# Side-chain swaps in a nanobody against a YCII-related domain-containing protein

The target is a YCII-related domain-containing protein.

Target sequence: MFYVLLAHHSPETCPTSHAKTRELLLRMAPEIPGIAGKAGVSIVAGPFVNREHTVVMIVEAERPESVDRFLVESRIPQWNRVHILPSLRMEEVMDEVREAAPLF

Starting nanobody, numbered sequentially rather than by an antibody scheme: QLQLVESGGGLVQAGGSLRLSCTASGSIGWMGWFRQGPGKEREFVASISADGGKTYYVDSVKGRFTISRDNAKNTLYLQMNSLKSEDTAVYYCAAAEGGNMFAMTHWGKGTRVTVSS

In silico complex, binder last:
Amino acid sequence: MFYVLLAHHSPETCPTSHAKTRELLLRMAPEIPGIAGKAGVSIVAGPFVNREHTVVMIVEAERPESVDRFLVESRIPQWNRVHILPSLRMEEVMDEVREAAPLF
Amino acid sequence: QLQLVESGGGLVQAGGSLRLSCTASGSIGWMGWFRQGPGKEREFVASISADGGKTYYVDSVKGRFTISRDNAKNTLYLQMNSLKSEDTAVYYCAAAEGGNMFAMTHWGKGTRVTVSS
Repeated sequence: MFYVLLAHHSPETCPTSHAKTRELLLRMAPEIPGIAGKAGVSIVAGPFVNREHTVVMIVEAERPESVDRFLVESRIPQWNRVHILPSLRMEEVMDEVREAAPLF
Repeated sequence: QLQLVESGGGLVQAGGSLRLSCTASGSIGWMGWFRQGPGKEREFVASISADGGKTYYVDSVKGRFTISRDNAKNTLYLQMNSLKSEDTAVYYCAAAEGGNMFAMTHWGKGTRVTVSS
């Protein structure tokens, strides 16, 4: 299953504004591939960053516990509030859309 | 399915050198080396961009280790010089299919390096 991860932080805690956040990010960033592999998580897209102070990442995992382990070990939640969106590719649900009885 | 096979591990005296190789079964993007020492977590060692133009190293290996690649042979190298006992580990090759250095979804089985005093 895919998970869209939306990690929100304040302008004040951003790595561009806060020295401790910068130090943490610089230490953790090169470790992310190893942490993901150990947790059973594949990074499909991102990380992406923007002026809304949101880190966007799409990952794939067999179990939601793997996504939680990845987040804990990467320490992303130490400076972000994280939304975890279980997600499907649109083509995977098109048969359900075609076959579903309409509500109206 | 992309396969990665490491080779070149072995026993070496402190101060010695080894060259690790990792052969990929197909075209690859970012590649890197990670290692896991006895009783330790797996840690980053070095990475290299698809065209070889960008390299990154953990501080403990800078000046001693050199990452390189031969894209004609789909092969990643790690030249390890001035080896120390703390370099003892299983060394893993990792690869991304594209330009995202964080999306290393392919891993080798590892090659053991033992540095004796």

All structures are computer-generated, and the binding effects are predicted from them rather than measured.

## 1. Thr105Asn

The Thr105Asn swap can be called a winner for predicted binding, by a wide margin. Position 105 lies in the binder's third complementarity-determining region (CDR3), where threonine only grazes Ser42 on a target strand. Asparagine rests against Ser42 and adds a hydrogen bond to the backbone of target Ile43. Its amide probably reaches a backbone group that the shorter threonine cannot. This variant becomes the running best.

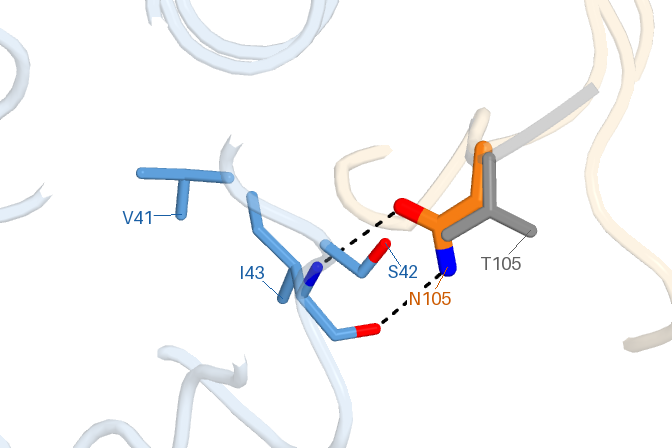
Thr105Asn, with the old side chain in gray, the new one in orange, and target Val41, Ser42 and Ile43 in blue. Dashes in these pictures mark polar contacts in a single prediction; the description keeps to bonds found in a majority of the models.

## 2. Asn105Phe

The model estimates that Asn105Phe greatly diminishes binding relative to the running best. Asparagine engages target Ser42 and Ile43, whereas the phenylalanine variant cannot be placed reliably on the target. The ring cannot supply the hydrogen bond and may be too bulky to lie beside the strand. The binder keeps Asn105.

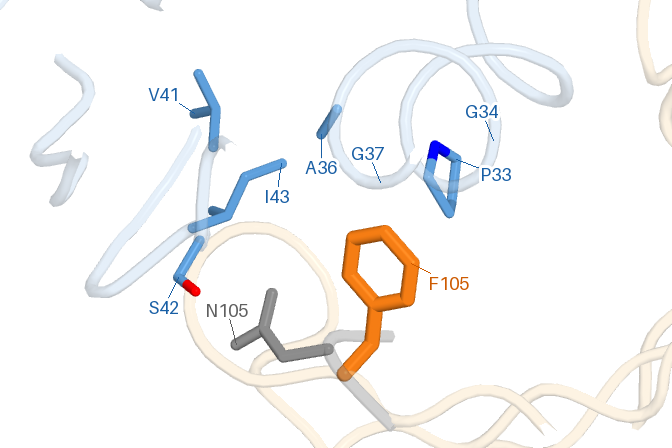
Asn105Phe laid onto the earlier design's pose, near target residues including Pro33, Ser42 and Ile43.

## 3. Asn105Asp

In brief, predicted binding with Asn105Asp is far worse. The defined contacts with target Ser42 and Ile43 give way to an uncertain binding geometry. Aspartate is nearly the same shape as asparagine, but it is negatively charged and lacks a side-chain hydrogen-bond donor. This suggests that the binder's Asn105, which is retained, donates to the backbone carbonyl of target Ile43.

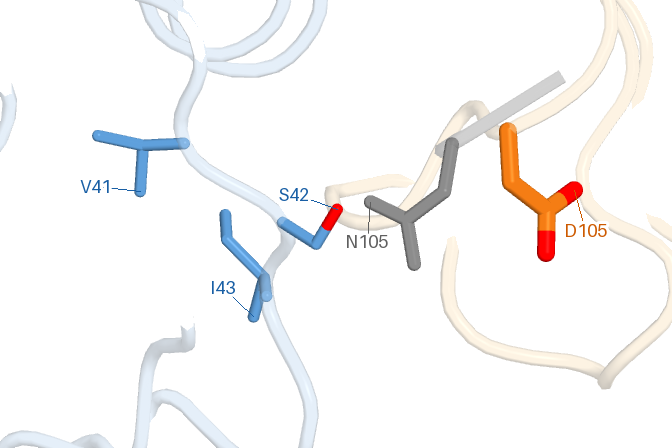
Asn105Asp beside target Val41, Ser42 and Ile43.

## 4. Met104Gly

With Met104Gly, the binder is predicted to hold the target much less tightly. This CDR3 methionine lies against Pro33 in a target helix, and without it no dependable arrangement of the complex emerges. Glycine removes the nonpolar surface that meets the proline ring and may also loosen the loop. Either effect could account for the loss, and methionine stays.

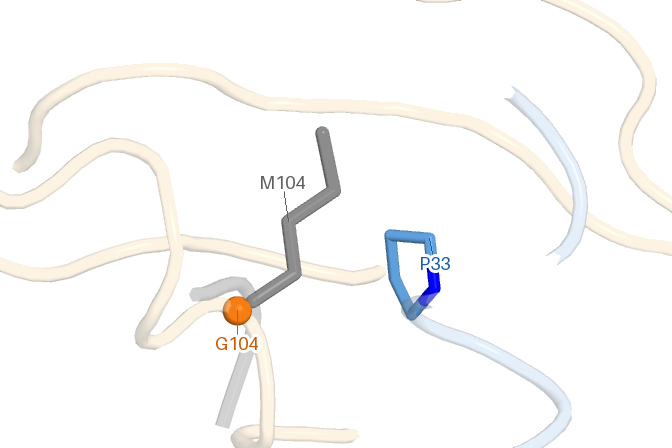
Met104Gly superimposed on the earlier design's pose, with target Pro33.

## 5. Asn105His

For Asn105His, the computed verdict is impaired binding. Like asparagine, histidine sits against target Ser42 and hydrogen-bonds to the backbone of Ile43, so the contacts alone do not explain the decline. The larger, rigid ring may make the same bond with less favorable geometry. The running best is unchanged.

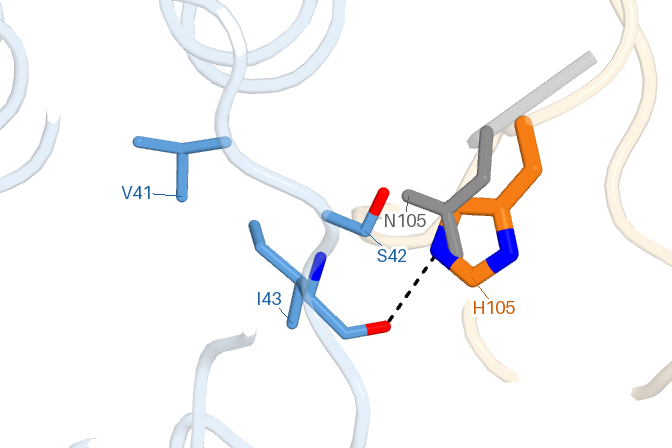
Asn105His alongside target Val41, Ser42 and Ile43.

## 6. Phe102Arg

Predicted affinity for Phe102Arg is classed as severely compromised. In the middle of CDR3, phenylalanine nestles against the target's helical Ala29 and Ile32 and its loop residue Pro47. The arginine variant has no well-defined position on the target. A flexible, charged side chain is probably a poor match for this nonpolar patch, and the swap is dropped.

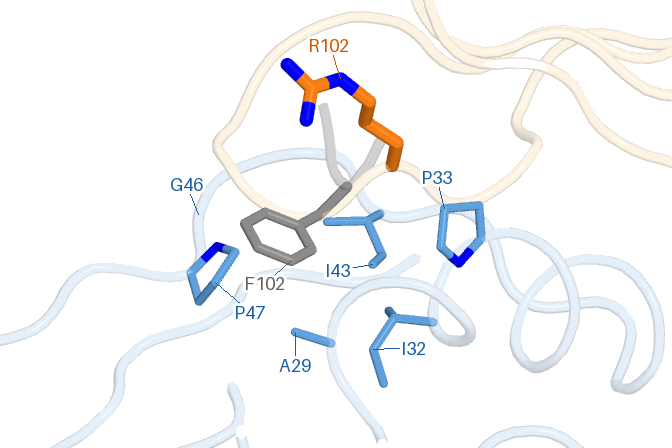
Phe102Arg among target residues including Ala29, Ile32 and Pro47.

## 7. Gly98Thr

Gly98Thr is best called roughly neutral for predicted binding. Neither glycine nor threonine at this CDR3 position makes lasting contact with the target. The site seems to have room for a small branched side chain without gaining from it, and the running best keeps glycine.

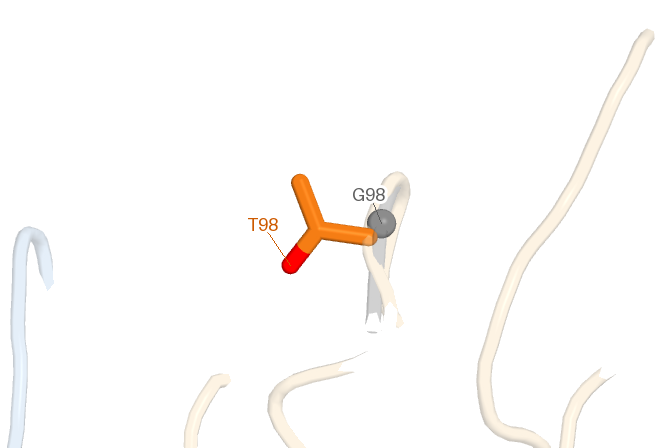
Gly98Thr, with no target residue close enough to be drawn.

## 8. Glu97Arg

By the model's estimate, Glu97Arg boosts binding. This residue lies early in CDR3 and has no persistent target partner before or after the swap, so direct contacts do not explain the gain. Reversing the charge might alter the loop's preferred shape or its longer-range electrostatics. Arg97 joins Asn105 in the running best.

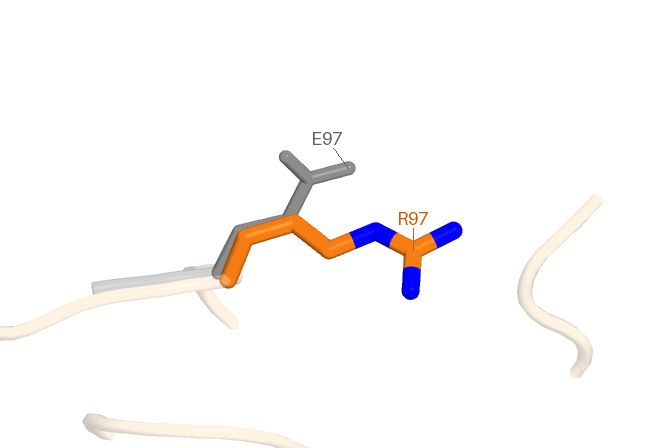
Glu97Arg, with no target residue near enough to appear.

## 9. Ala103Val

Summed up briefly, the prediction for Ala103Val is much worse binding. Both alanine and valine at this CDR3 position lie against Ile43 on the target strand, so the loss involves no change of partner. A plausible reading is that alanine already fills the available space, and branched valine disturbs the close approach of the loop. Alanine is retained.

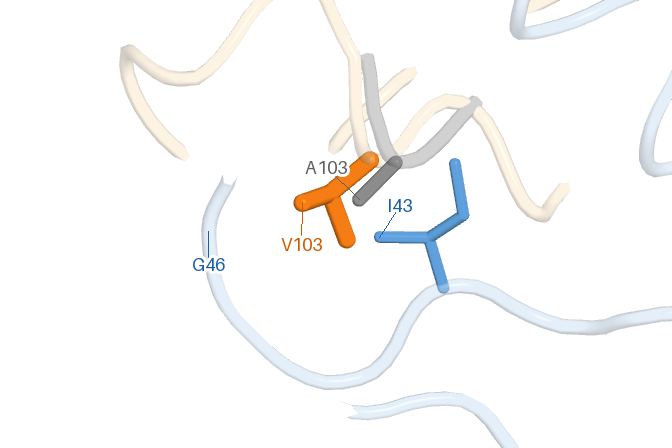
Ala103Val next to target Ile43 and Gly46.

## 10. Asn105Phe in the Arg97 background

With Asn105Phe, the binder carrying Arg97 is expected to bind far less tightly than the running best. The asparagine's contacts with target Ser42 and Ile43 are again replaced by an unresolved interface. Arg97 evidently does not make up for a ring that cannot hydrogen-bond to the strand, and the swap is set aside.

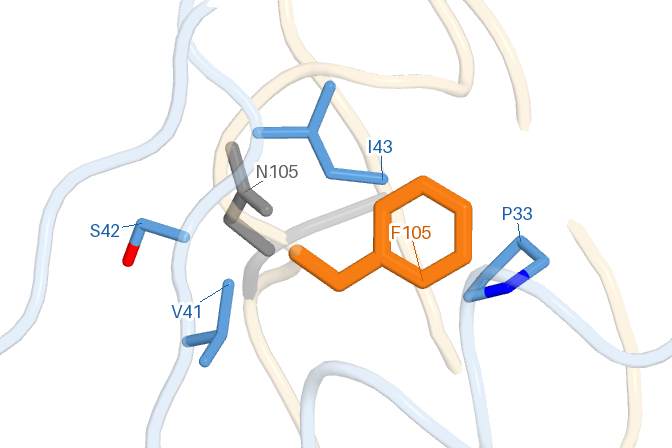
Asn105Phe overlaid on the earlier design's pose, with target Pro33, Val41, Ser42 and Ile43.

## 11. Asn105Trp

The modelled verdict on Asn105Trp is a heavily impaired binder. Asparagine fits against target Ser42 and bonds to Ile43, but tryptophan leaves the binder's placement in doubt. Its indole does carry a hydrogen-bond donor, which suggests that a donor is of little use here on so large a group. Asparagine remains.

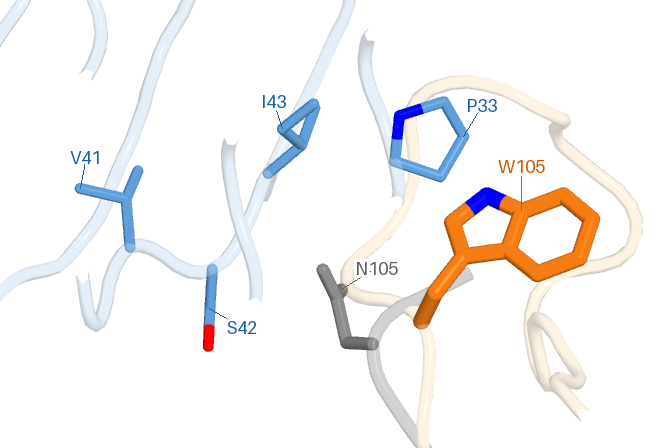
Asn105Trp laid onto the earlier design's pose, beside target Pro33, Val41, Ser42 and Ile43.

## 12. Asn100His

Asn100His falls among the variants with sharply compromised predicted affinity. The binder's Asn100, also in CDR3, hydrogen-bonds to the backbone of Gly46 in a target loop. With histidine, the model finds no convincing way to seat the binder. Although polar, the ring may be unable to present its nitrogens where the compact amide makes its bond. The swap is not kept.

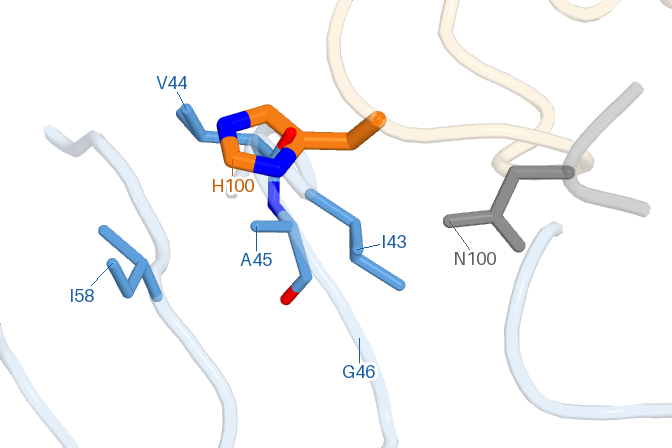
Asn100His superimposed on the earlier design's pose, near target residues including Val44, Ala45 and Gly46.

## 13. Phe102Asn

Phe102Asn counts as a loser for predicted binding, by a large margin. The aromatic ring that covers target Ala29, Ile32 and Pro47 is gone, and the complex no longer takes a reliable form. Since neutral asparagine fares badly, as charged arginine does, the common cause is probably the loss of a broad hydrophobic surface. The binder keeps Phe102.

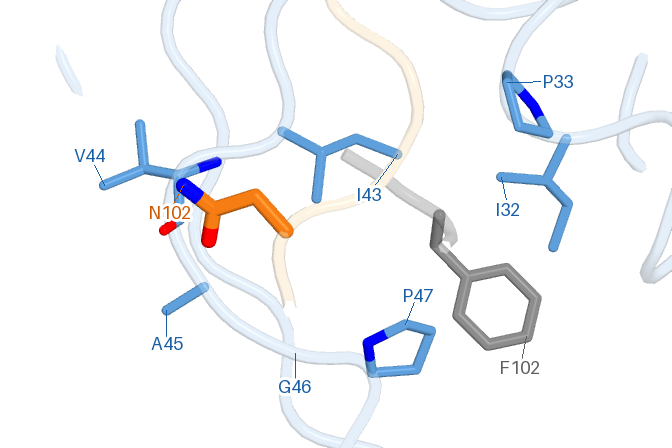
Phe102Asn overlaid on the earlier design's pose, with target residues including Ile32, Pro33 and Pro47.

## 14. Gly99Asp

The model estimates that Gly99Asp strengthens binding. Neither residue touches the target consistently, which leaves the gain unexplained by contacts. Position 99 directly precedes the binder's Asn100, and replacing a flexible glycine could help hold this stretch of CDR3 in its binding shape. The running best now carries Arg97, Asp99 and Asn105.

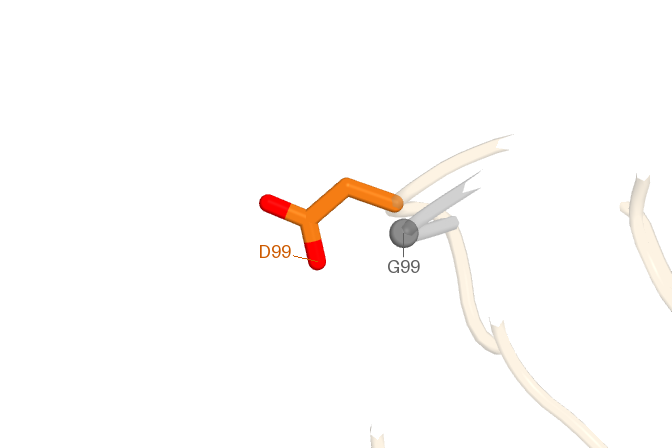
Gly99Asp, with no target residue within drawing distance.

## 15. Asn100Val

In short, Asn100Val is far worse for computed binding. Valine has no polar side-chain group to reproduce the asparagine's hydrogen bond to the backbone of target Gly46, and the variant's orientation on the target is uncertain. The two residues are broadly similar in size, so compactness alone seems insufficient. Asparagine stays.

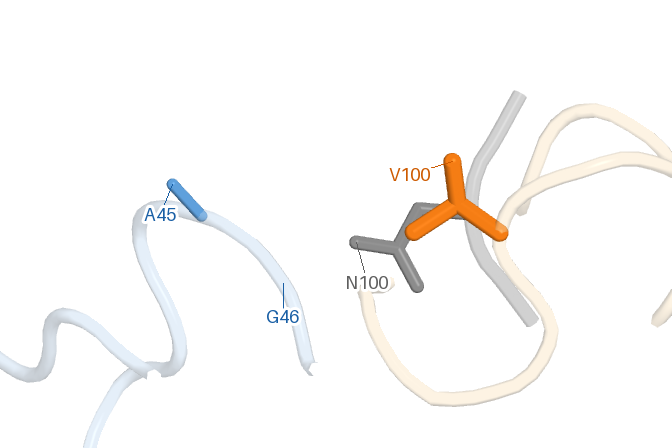
Asn100Val beside target Ala45 and Gly46.

## 16. Asn105Asp in the Arg97 and Asp99 background

With Asn105Asp, the running best is predicted to bind less tightly, though the drop is smaller than in variant 3. This time the interface is defined: aspartate hydrogen-bonds to target Ser42, while the asparagine's bond to the Ile43 backbone is lost. That fits a carboxylate able to accept a bond from serine but unable to donate to a carbonyl. The exchange appears to be a poor one and is not carried forward.

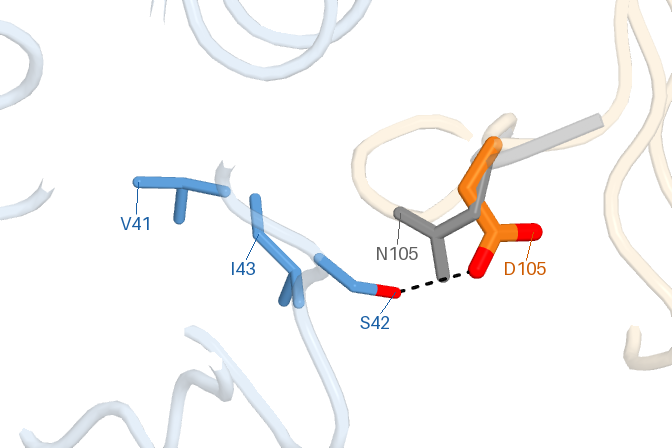
Asn105Asp with target Val41, Ser42 and Ile43.

## 17. Asn105Gln

The predicted verdict for Asn105Gln is weaker binding. Glutamine preserves both the contact with target Ser42 and the hydrogen bond to the Ile43 backbone, so no missing interaction accounts for the result. Its extra methylene may make the amide harder to position. As with histidine, keeping the bond is not enough to match asparagine, which is retained.

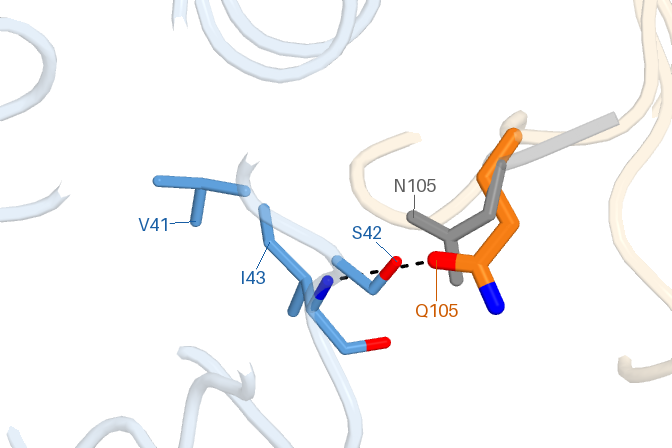
Asn105Gln next to target Val41, Ser42 and Ile43.

## 18. Ala96Ser

The computed affinity of Ala96Ser is classed as essentially unaltered. Near the start of the binder's CDR3, neither alanine nor serine maintains contact with the target. The added hydroxyl is apparently tolerated without being useful, and the running best keeps alanine.

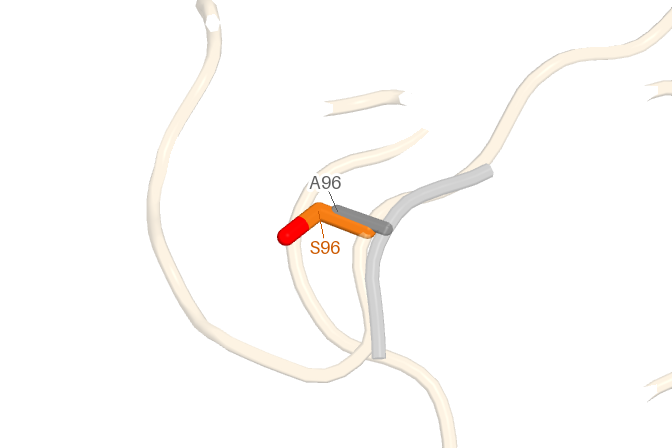
Ala96Ser, with no target residue close enough to be shown.

## 19. Asn100Tyr

Asn100Tyr can be called a heavy loser for predicted binding. The asparagine's hydrogen bond to the backbone of target Gly46 disappears, and tyrosine merely brushes target Phe48. Together with the histidine and valine variants, this points to a site that needs both a compact shape and a suitably placed polar group. The swap is not adopted.

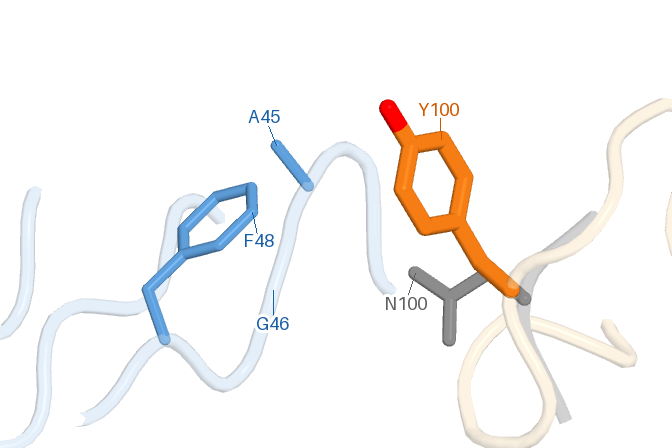
Asn100Tyr near target Ala45, Gly46 and Phe48.

## The overall best design

The best design of the series combines Glu97Arg, Gly99Asp and Thr105Asn. It is predicted to bind far better than the starting nanobody, and its interface is modelled with confidence.

Final sequence: QLQLVESGGGLVQAGGSLRLSCTASGSIGWMGWFRQGPGKEREFVASISADGGKTYYVDSVKGRFTISRDNAKNTLYLQMNSLKSEDTAVYYCAAARGDNMFAMNHWGKGTRVTVSS

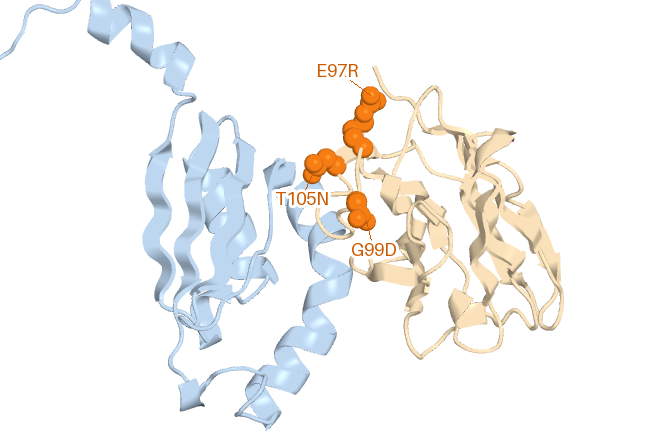
The whole final complex, with the target in pale blue, the binder in pale orange and the side chains that differ from the start as orange spheres.

## What the target wants from a binder

The predictions favor a CDR3 with a hydrophobic center flanked by short amides. Binder Phe102 supplies a broad nonpolar face for target Ala29, Ile32 and Pro47. Binder Ala103 offers a small side chain to target Ile43, and binder Met104 covers target Pro33. On either side, the binder's Asn100 and Asn105 hydrogen-bond to the target backbone at Gly46 and Ile43, respectively, and asparagine outranks every alternative tried at both positions.

The nanobody framework completes the modelled interface along the target helix. Its Phe34 and Trp107 lie over target Pro33 and Gly34, and its Glu41 forms a salt bridge with target Lys38. Its Phe44 rests on target Pro30 and makes a backbone hydrogen bond to target Glu31. These framework positions are not varied, so their side-chain preferences remain untested.

Away from direct contact, the predictions favor arginine at binder position 97 and aspartate at 99, for uncertain reasons, and are indifferent to serine at 96 or threonine at 98. They argue against rings or valine at 100, polar or charged replacements at 102, added bulk at 103, glycine at 104, and rings, a negative charge or a longer amide at 105.